# Design review: an antibody Fv against an alpha/beta hydrolase

The site on this alpha/beta hydrolase posed a problem of mixed chemistry. Its helices presented aromatic and aliphatic side chains, while neighboring loops offered acidic groups and exposed backbone. A binder had to cover the nonpolar surface while supplying partners for the polar groups it took out of water. All structures and binding effects here were computed and remain untested by experiment.

Target sequence: MWKLICFRQRLKRANTPEFLGYWFFCLNVLEGLTMNAIIFHGSAPHATANKFWYQNISNSLINHGISSIVVNLPQLDQEPLTDTLEKINKMDLEFTKDTILIGHSAGTNIIFALLEQHLETPVRAVYLIAGYSQPNGMKHTTLKESYDWTTIKNNAKEFFILNSFNDPFKCDEKQGKVLFDHLGGTLILRNDGHFMQKHQPLLLTLLNQY

Starting Fv: VH: QVQLQESGPGLVKPSETLSLTCTVSGFSINNAFWHWVRQAPGKGLEWLGVIVASGYDLYNTPFTSRLTISVDTSKNQFSLKLSSVTAADTAVYYCARHRTYDLDHWGQGTLVTVSS VL: EIVLTQSPDFQSVTPKEKVTITCRASQSVDDFLHWYQQKPDQSPKLLIKSASTLQRGIPSRFSGSGSGTDFTLTINSLEAEDAATYYCQQSFSSTWTFGQGTKLEIK

Backbone model:
């Protein structure tokens, strides 16, 4: 019935640019299963929500019927982790069983710290892009000495871990293996540097499974 | 911190078009879905429709021929136009934010009266 | 269209009492049922999302339960400020609908 409603409204809106995009929007919003995505950016260079691929992936998700926000933390590379977490706690972010968390570089450390807390339910999935948990010779404001990996693993239903052999910041395959050994899920190894390109077709393909 | 504010004429003549704008502050219109809901005096809540910043929209079935929702991302606003109004369209009109399953933040509402 | 029927339509209540409001859906909405509070001359305010999850900033005296077709909003120790109209709303179907409302007044 409601698939037919979307089709009828599509006809009345004949100039919609993408029939499949409108169809997926209708399915996710109208079926009452609306996922949300929260993207945590990295610290280098110029730590902002407007860099690299963050807004492109966020816009693609919202057009797919998944609400999406890139959390802007312009002081990420300067403030202690505790101050950053306090700022995030004051934001009105929503974590549900249908939440997808996407972190890039230092943003993955933010996700680990958030998932160490008690959640009412595990989130749907965690995407760790150029993630790391071990010292890599660079200054870090977000890296902890240790993590409660059991709690982190239990607070998400699925983990996707993407790292590159040629990551110039040493967020490379060795870091990805450490994360995979603790969290399981899927490890994908690339030669995409630090994943700073504006377009991320592999990430988008993985996110389209929902 | 997020705020939604409805604005527009409070009086509209029968057969004319009701036009309202919702201004969003403290949150980017690109990051959620945006709804209109109305409430006739002394009555319950009635869902009208939803839009996303890219312009994809969906309307409650009785309104598909008369209702248009639009978005202006440069002003962080979305709007409602309801054509061919009658006295039955007199209501308080609310805009609201939708991130997952529910309407988690509402505007204050604006009364629109349809009268000769 | 999914019809939500609330009970009662109206209740006069005494502070400190436990109040229970029901919402029955004409077909299953799983847990995609939400509760709103609307005080006179105010906009609706989200109380409970997904049947039982308390919205941030809402007092713990409010709780929700149920799934499928039968849902309950409970106020465990009514405060005078809780005098309002309460609505359930489903987001399961393509057409979102609200219950007709339950008005609580203080005796």

Numbering is sequential along each chain. Binder residues are marked VH or VL, and residues without a chain label belong to the target. Each round was built on, and compared with, the best design so far.

## CDR contacts with the target's helices and loops

Round 1 tried VH N30L + VH D57F, and the takeaway was that predicted binding deteriorated sharply. VH Asn30 had only grazed the target, whereas VH Asp57 had formed a salt bridge with Arg13 and a backbone hydrogen bond to Tyr22. Phenylalanine removed the charge and added bulk, but the variant could not be placed reliably, so the cause stayed uncertain.

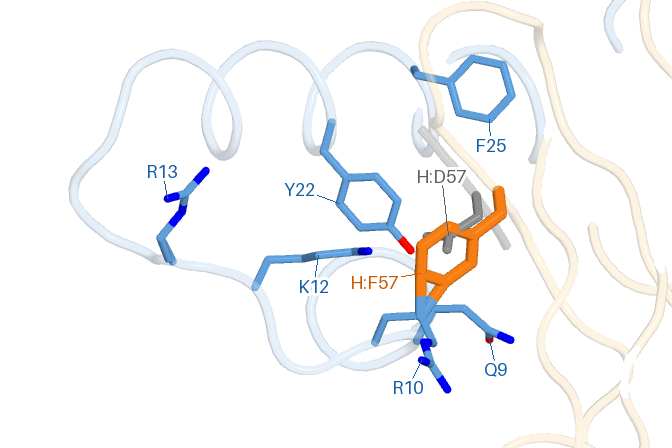
VH D57F near Arg13, Tyr22 and Phe25, with the old side chain in gray, the new one in orange and target residues in blue. Only one of the repeated predictions is pictured each time, with dashes for its possible hydrogen bonds; the description keeps to bonds found in a majority of the models.

In round 2, modeling suggested that VH S54R + VL S94R greatly hindered recognition of the target. VH Ser54 had hydrogen-bonded to Asn63, and VL Ser94 had rested against Trp2 while pairing backbones with Leu30. No dependable complex emerged, perhaps because arginine was too long for one or both sites.

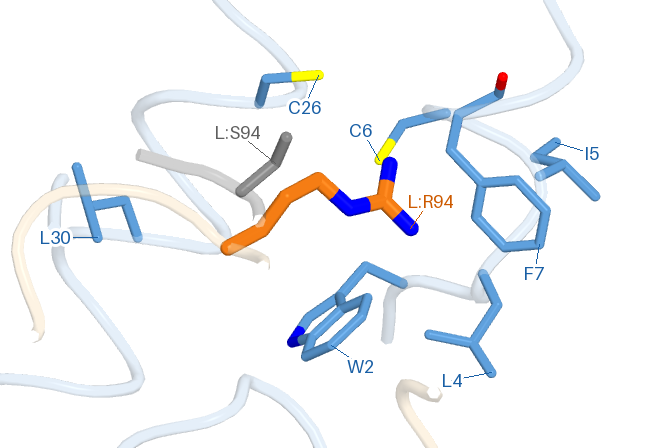
VL S94R beside Trp2, Ile5 and Leu30.

In round 3, VH R99I + VL S94R, within the binding region, was predicted to strongly disfavor binding. VH Arg99 had engaged Asp92 through both a salt bridge and a hydrogen bond to its backbone, neither of which an isoleucine side chain could make. The binding mode became uncertain, though the repeated VL substitution could also have been responsible.

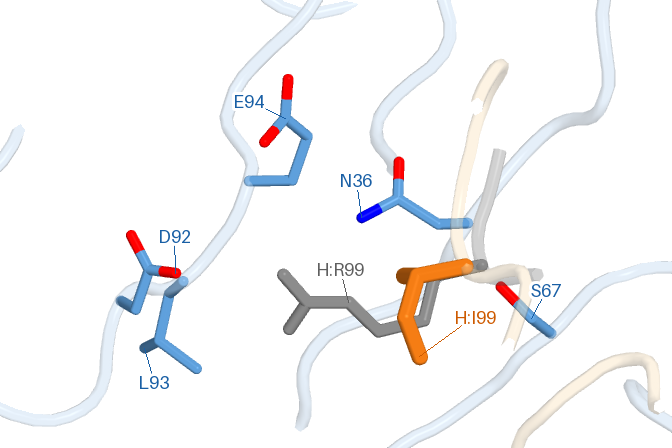
VH R99I near Ser67, Asp92 and Glu94.

What VH N31P + VH D57F produced in round 4 was much weaker predicted binding. VH Asn31 had lain against the strand residues Ser68 and Ile69, and the variant had no trustworthy placement. Proline may have distorted CDR-H1, or the phenylalanine shared with round 1 may have been at fault. The starting design remained the best so far.

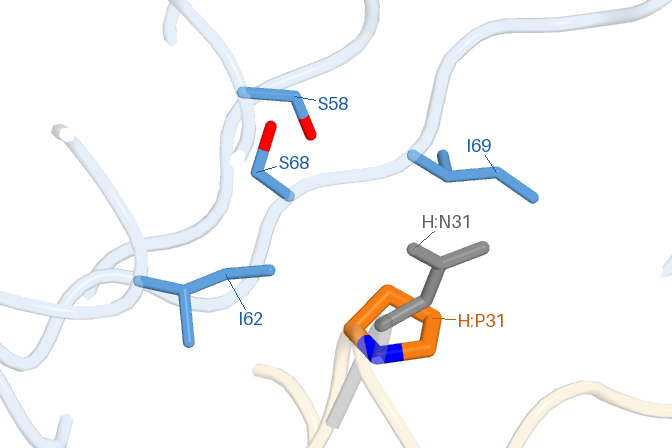
VH N31P near Ile62, Ser68 and Ile69.

## CDR-H3 and VL around the target's Gly32 loop

The summary for VH Y101G, in round 5, was a predicted improvement. VH Tyr101 had contacted Thr96 and hydrogen-bonded to Asp98, while the glycine only brushed Leu33 and Thr34. VH Thr100 traded its backbone hydrogen bond to Thr34 for packing there, and VL Phe32 moved its contact from Leu33 to Thr34. These contacts did not readily explain the gain; a small, flexible residue may have eased strain in CDR-H3. The substitution was carried forward.

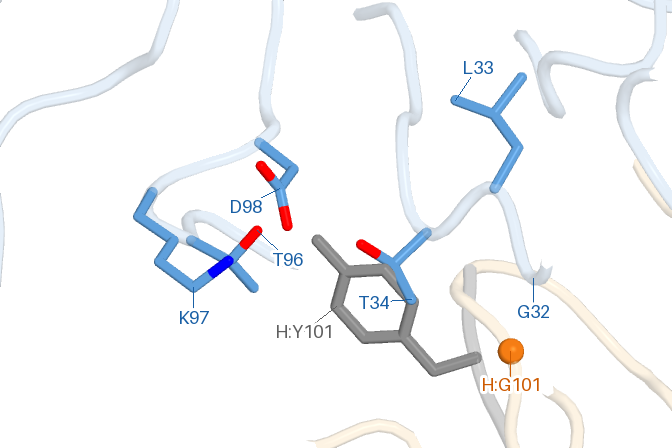
VH Y101G with Leu33, Thr34, Thr96 and Asp98.

For VL F32S + VL S91T in round 6, the takeaway was that computed binding improved. VL Phe32 had leaned on Gly32 and Thr34, whereas serine made no lasting contact. VL Thr91 kept its predecessor's backbone hydrogen bond with Gly32. Removing another ring near this target loop may have relieved crowding, or threonine may have steadied CDR-L3. Their effects were not separated, and both were kept.

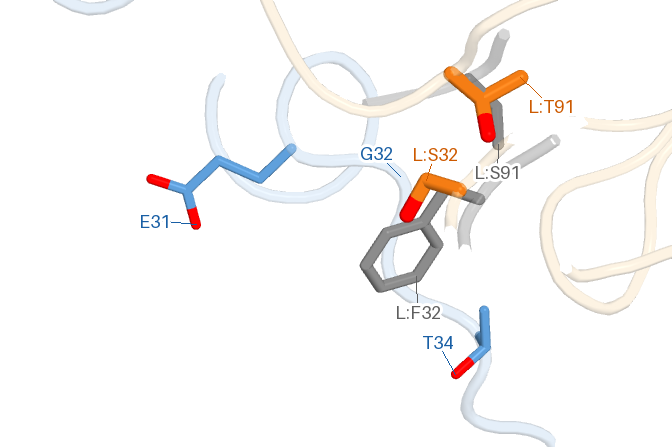
VL F32S + VL S91T beside Glu31, Gly32 and Thr34.

## The helical face around the target's Phe25 and Leu30

In round 7, the model suggested that VH L58K severely hindered recognition. VH Leu58 had nestled against Gln9, Cys26 and Leu30, but lysine only skimmed Ile5. The Fv shifted, gaining CDR-H3 contacts with Leu33 while CDR-H2 lost packing against Ile62 and backbone hydrogen bonds to Tyr22 and Gln9. This largely nonpolar patch probably could not accommodate a charge, and leucine stayed.

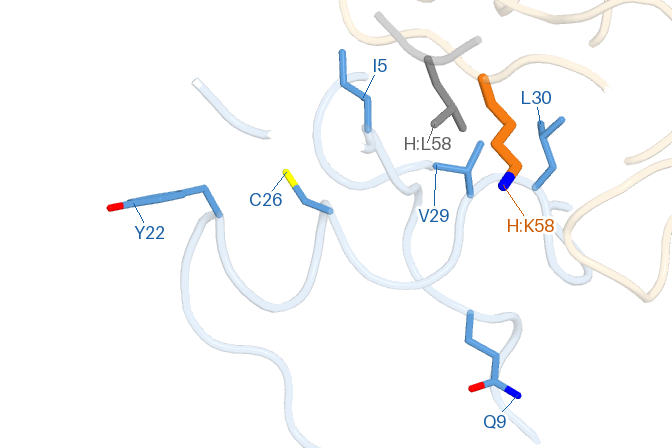
VH L58K among Ile5, Gln9, Cys26 and Leu30.

In round 8, VH F33Y within CDR-H1 was predicted to disfavor binding heavily. VH Phe33 had sat among Phe25, Ile62, Gly65, Ile66 and Ser67. One added hydroxyl left the Fv without a credible bound position, suggesting a snug site with no room or partner for that group. Phenylalanine was retained.

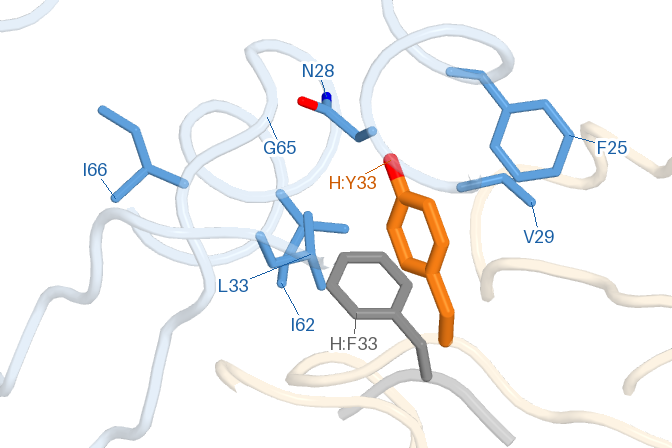
VH F33Y near Phe25, Val29, Ile62 and Ile66.

What VH F33S + VL F92Y produced in round 9 was far weaker modeled binding. Serine gave up the ring that had filled the same site, while VL Phe92 had made only glancing contact with Leu30 and Glu31. No reliable complex was obtained. The missing VH ring seemed the likelier cause, though it was not isolated, and the pair was dropped.

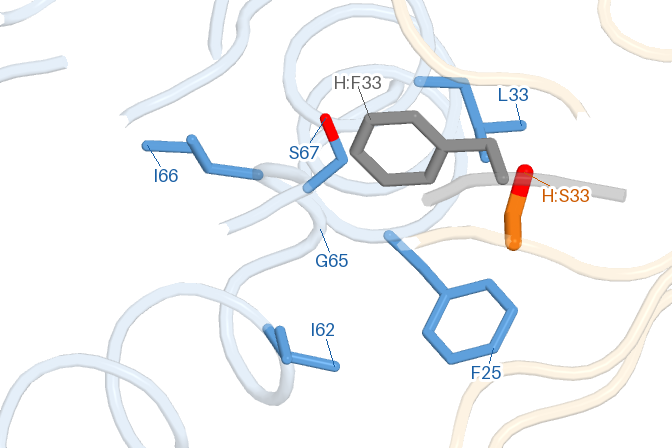
VH F33S near Phe25, Ile62, Gly65 and Ser67.

The summary for VH L58F + VL S94T, in round 10, was a computed improvement. VH Phe58 kept leucine's contacts and also reached Ile5 and Cys6. VL Thr94 settled against Leu30, which serine had by then touched only lightly. VH Trp47 also met Leu30, and VH Phe33 and VH His98 gained contact with Val29. Fuller coverage of the nonpolar helices plausibly explained the gain, and the pair entered the best design so far.

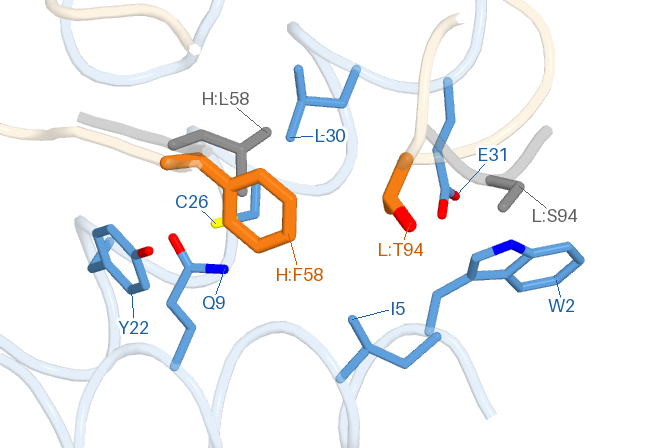
VH L58F + VL S94T with Trp2, Ile5, Gln9, Cys26 and Leu30.

Round 11 tried VH Y59D + VL W96Q, and the takeaway was a steep decline in predicted binding. VH Tyr59 had lain against Arg13; aspartate kept the backbone hydrogen bond to Gln9 and formed a salt bridge with Lys12, while VH Asp57 gained one with Arg13. However, VL Trp96 had covered Leu30 and hydrogen-bonded to its backbone, whereas glutamine scarcely reached Val29. Packing against Cys6 and Val29 was lost elsewhere too. The new ion pairs apparently could not repay the lost aromatic contacts, and neither substitution was kept.

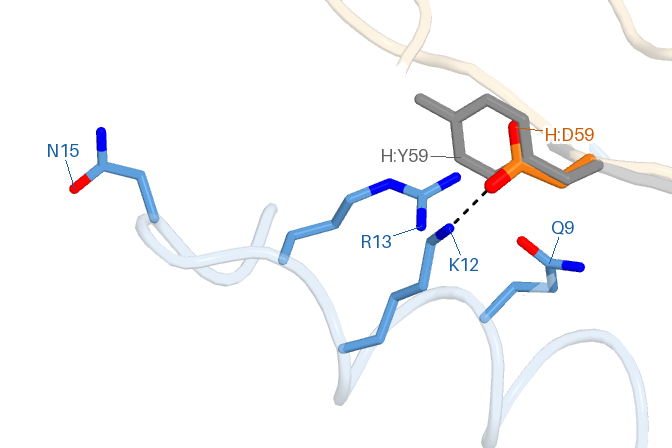
VH Y59D beside Gln9, Lys12 and Arg13.

## CDR-H1 and CDR-H2 around the target's Ile62, with CDR-L3

In round 12, modeling suggested that VH V52Y + VL T91R greatly impaired recognition. VH Val52 had fitted against Phe25 and Ile62, and VL Thr91 had paired backbones with Gly32. Both replacements were much larger, so crowding could explain why no convincing complex formed. The pair was set aside.

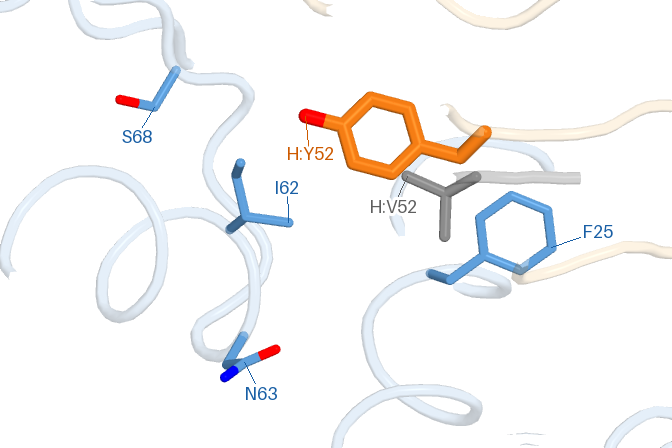
VH V52Y near Phe25, Ile62 and Asn63.

In round 13, VH N31R + VL T94Q within the binding loops was expected to strongly disfavor binding. VH Asn31 had hydrogen-bonded to the Ser68 backbone and touched Ile69, while VL Thr94 had rested on Leu30. Longer side chains may have fitted poorly, but the variant's placement was too uncertain to tell. Neither was adopted.

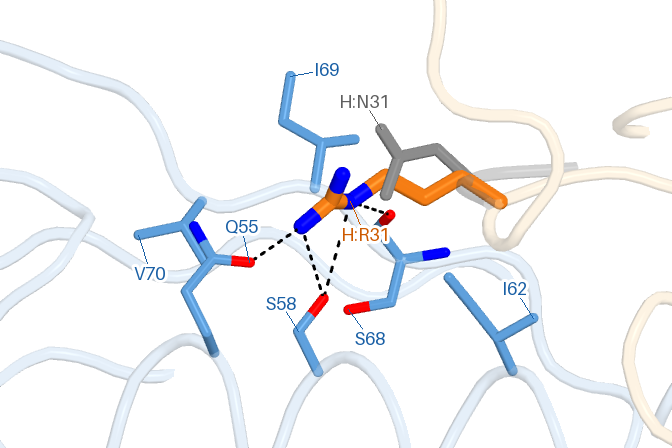
VH N31R near Ile62, Ser68 and Ile69.

What VH Y56I + VL T94S produced in round 14 was much weaker computed binding. VH Tyr56 had spanned Pro17, Gly21, Tyr22, Phe25 and Asn63. Isoleucine reached only Tyr22 and Phe25, and neighboring VH Asp57 lost its backbone hydrogen bond to Tyr22. The restored VL Ser94 still contacted Leu30 and added Glu31, so losing the broad ring seemed the larger cost. Both substitutions were discarded.

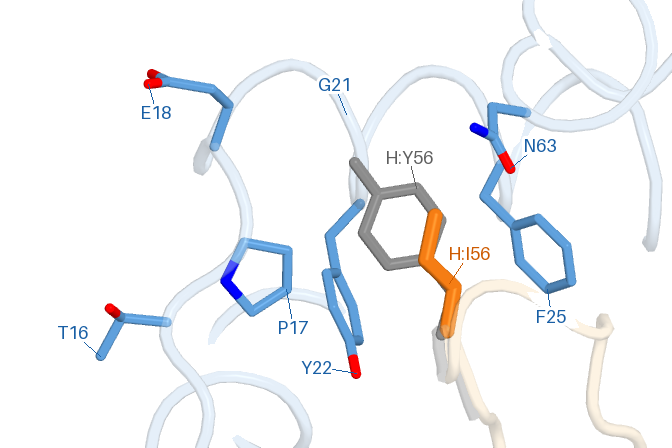
VH Y56I with Pro17, Gly21, Tyr22, Phe25 and Asn63.

The summary for VH N31S + VH A32M, in round 15, was a large predicted setback. VH Ser31 lost asparagine's hold on Ser68 and Ile69. VH Met32, replacing an alanine that had grazed Ile62, met Ile69, as did VH Phe27. Contacts also appeared with Arg13 and Glu94, but Leu30 lost its packing with VH Trp47 and its hydrogen bond from VL Trp96. Reshaping CDR-H1 may have disturbed the fit across the interface, and the pair was not kept.

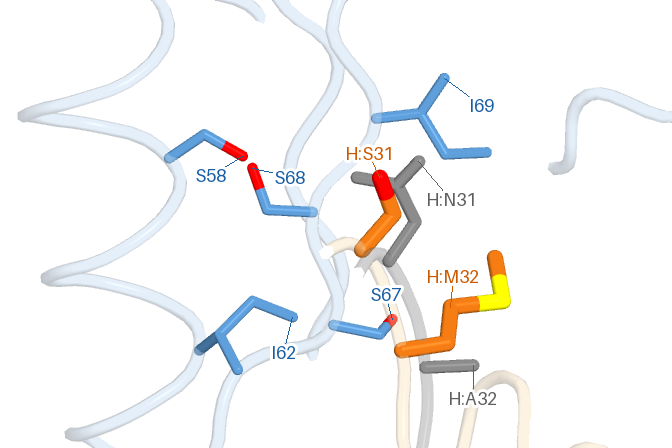
VH N31S + VH A32M near Ile62, Ser68 and Ile69.

## Polar contacts at the target's Tyr22, Asp92 and Leu30

For VH D57N + VH R97K in round 16, the takeaway was that predicted binding deteriorated badly. VH Asp57 had made a backbone hydrogen bond to Tyr22, and VH Arg97 a salt bridge with Asp92. Although both changes were conservative, the binding mode became unreliable. Lysine may have lacked arginine's reach and geometry, but asparagine could not be cleared. Neither went forward.

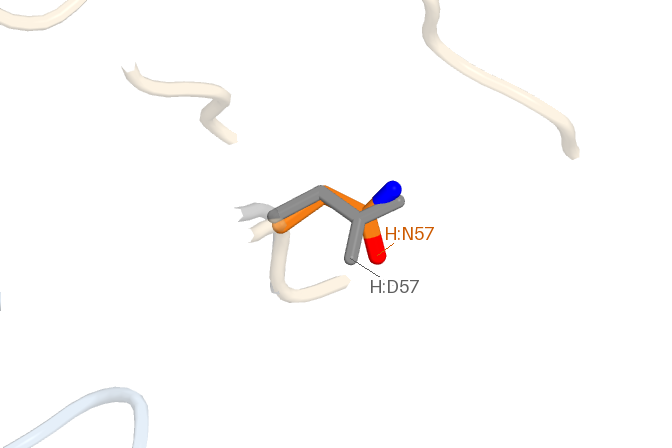
VH D57N, with the old binder laid onto the new pose and no target residue close enough to be drawn.

In round 17, the model suggested that VH D57S + VL T94G left recognition about the same. VH Ser57 preserved the backbone hydrogen bond to Tyr22. VL Gly94 exchanged packing against Leu30 for a backbone hydrogen bond with it, and VH Phe58 lost contact with Cys26. The aspartate and threonine side chains thus appeared dispensable, at least when replaced together. The best design so far was unchanged.

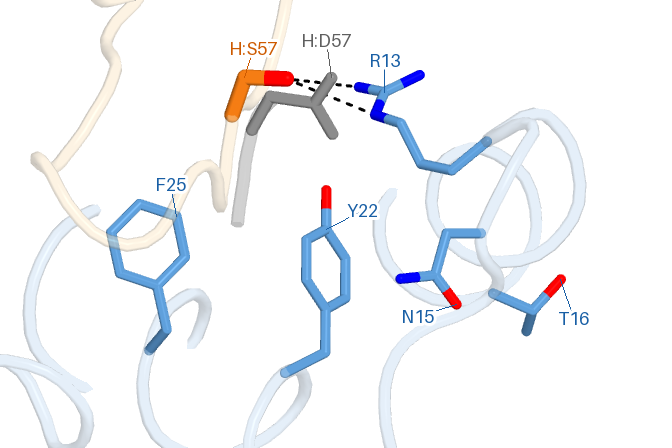
VH D57S near Arg13, Tyr22 and Phe25.

## The interface as a whole

The best design overall came from round 10 and carried VH L58F + VH Y101G + VL F32S + VL S91T + VL S94T. It was predicted to bind far better than the start, with a confidently modeled interface.

Final Fv: VH: QVQLQESGPGLVKPSETLSLTCTVSGFSINNAFWHWVRQAPGKGLEWLGVIVASGYDFYNTPFTSRLTISVDTSKNQFSLKLSSVTAADTAVYYCARHRTGDLDHWGQGTLVTVSS VL: EIVLTQSPDFQSVTPKEKVTITCRASQSVDDSLHWYQQKPDQSPKLLIKSASTLQRGIPSRFSGSGSGTDFTLTINSLEAEDAATYYCQQTFSTTWTFGQGTKLEIK

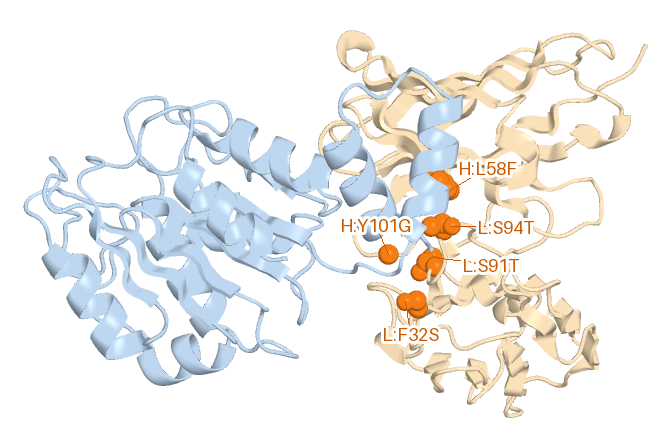
The final complex, with the target in pale blue, the binder in pale orange and side chains that differ from the start as orange spheres.

The predictions favored aromatic coverage of the target's helices: VH Phe33 against Phe25 and Ile62, VH Tyr56 across Tyr22 and Phe25, and VH Phe58 and VL Trp96 around Leu30. Around that core, the favored design paired VH Arg97 and VH Arg99 with Asp92, and VL Lys49 and VH Thr100 with Glu94, while VH Asn31 and VH Ser54 supplied hydrogen bonds from short side chains. Small residues were preferred near the Gly32 loop, namely VH Gly101 and the combination of VL Ser32 with VL Thr91.

The clearest things to avoid, each modeled alone, were a ring hydroxyl at VH position 33 and lysine at VH position 58. Paired substitutions argued more tentatively against removing the core rings, altering VH Asn31 or the arginines facing Asp92, and placing long or bulky side chains at VH positions 52, 54 and 57 or VL positions 91 and 94. New salt bridges did not rescue predicted binding in variants that also lost their fit around Leu30.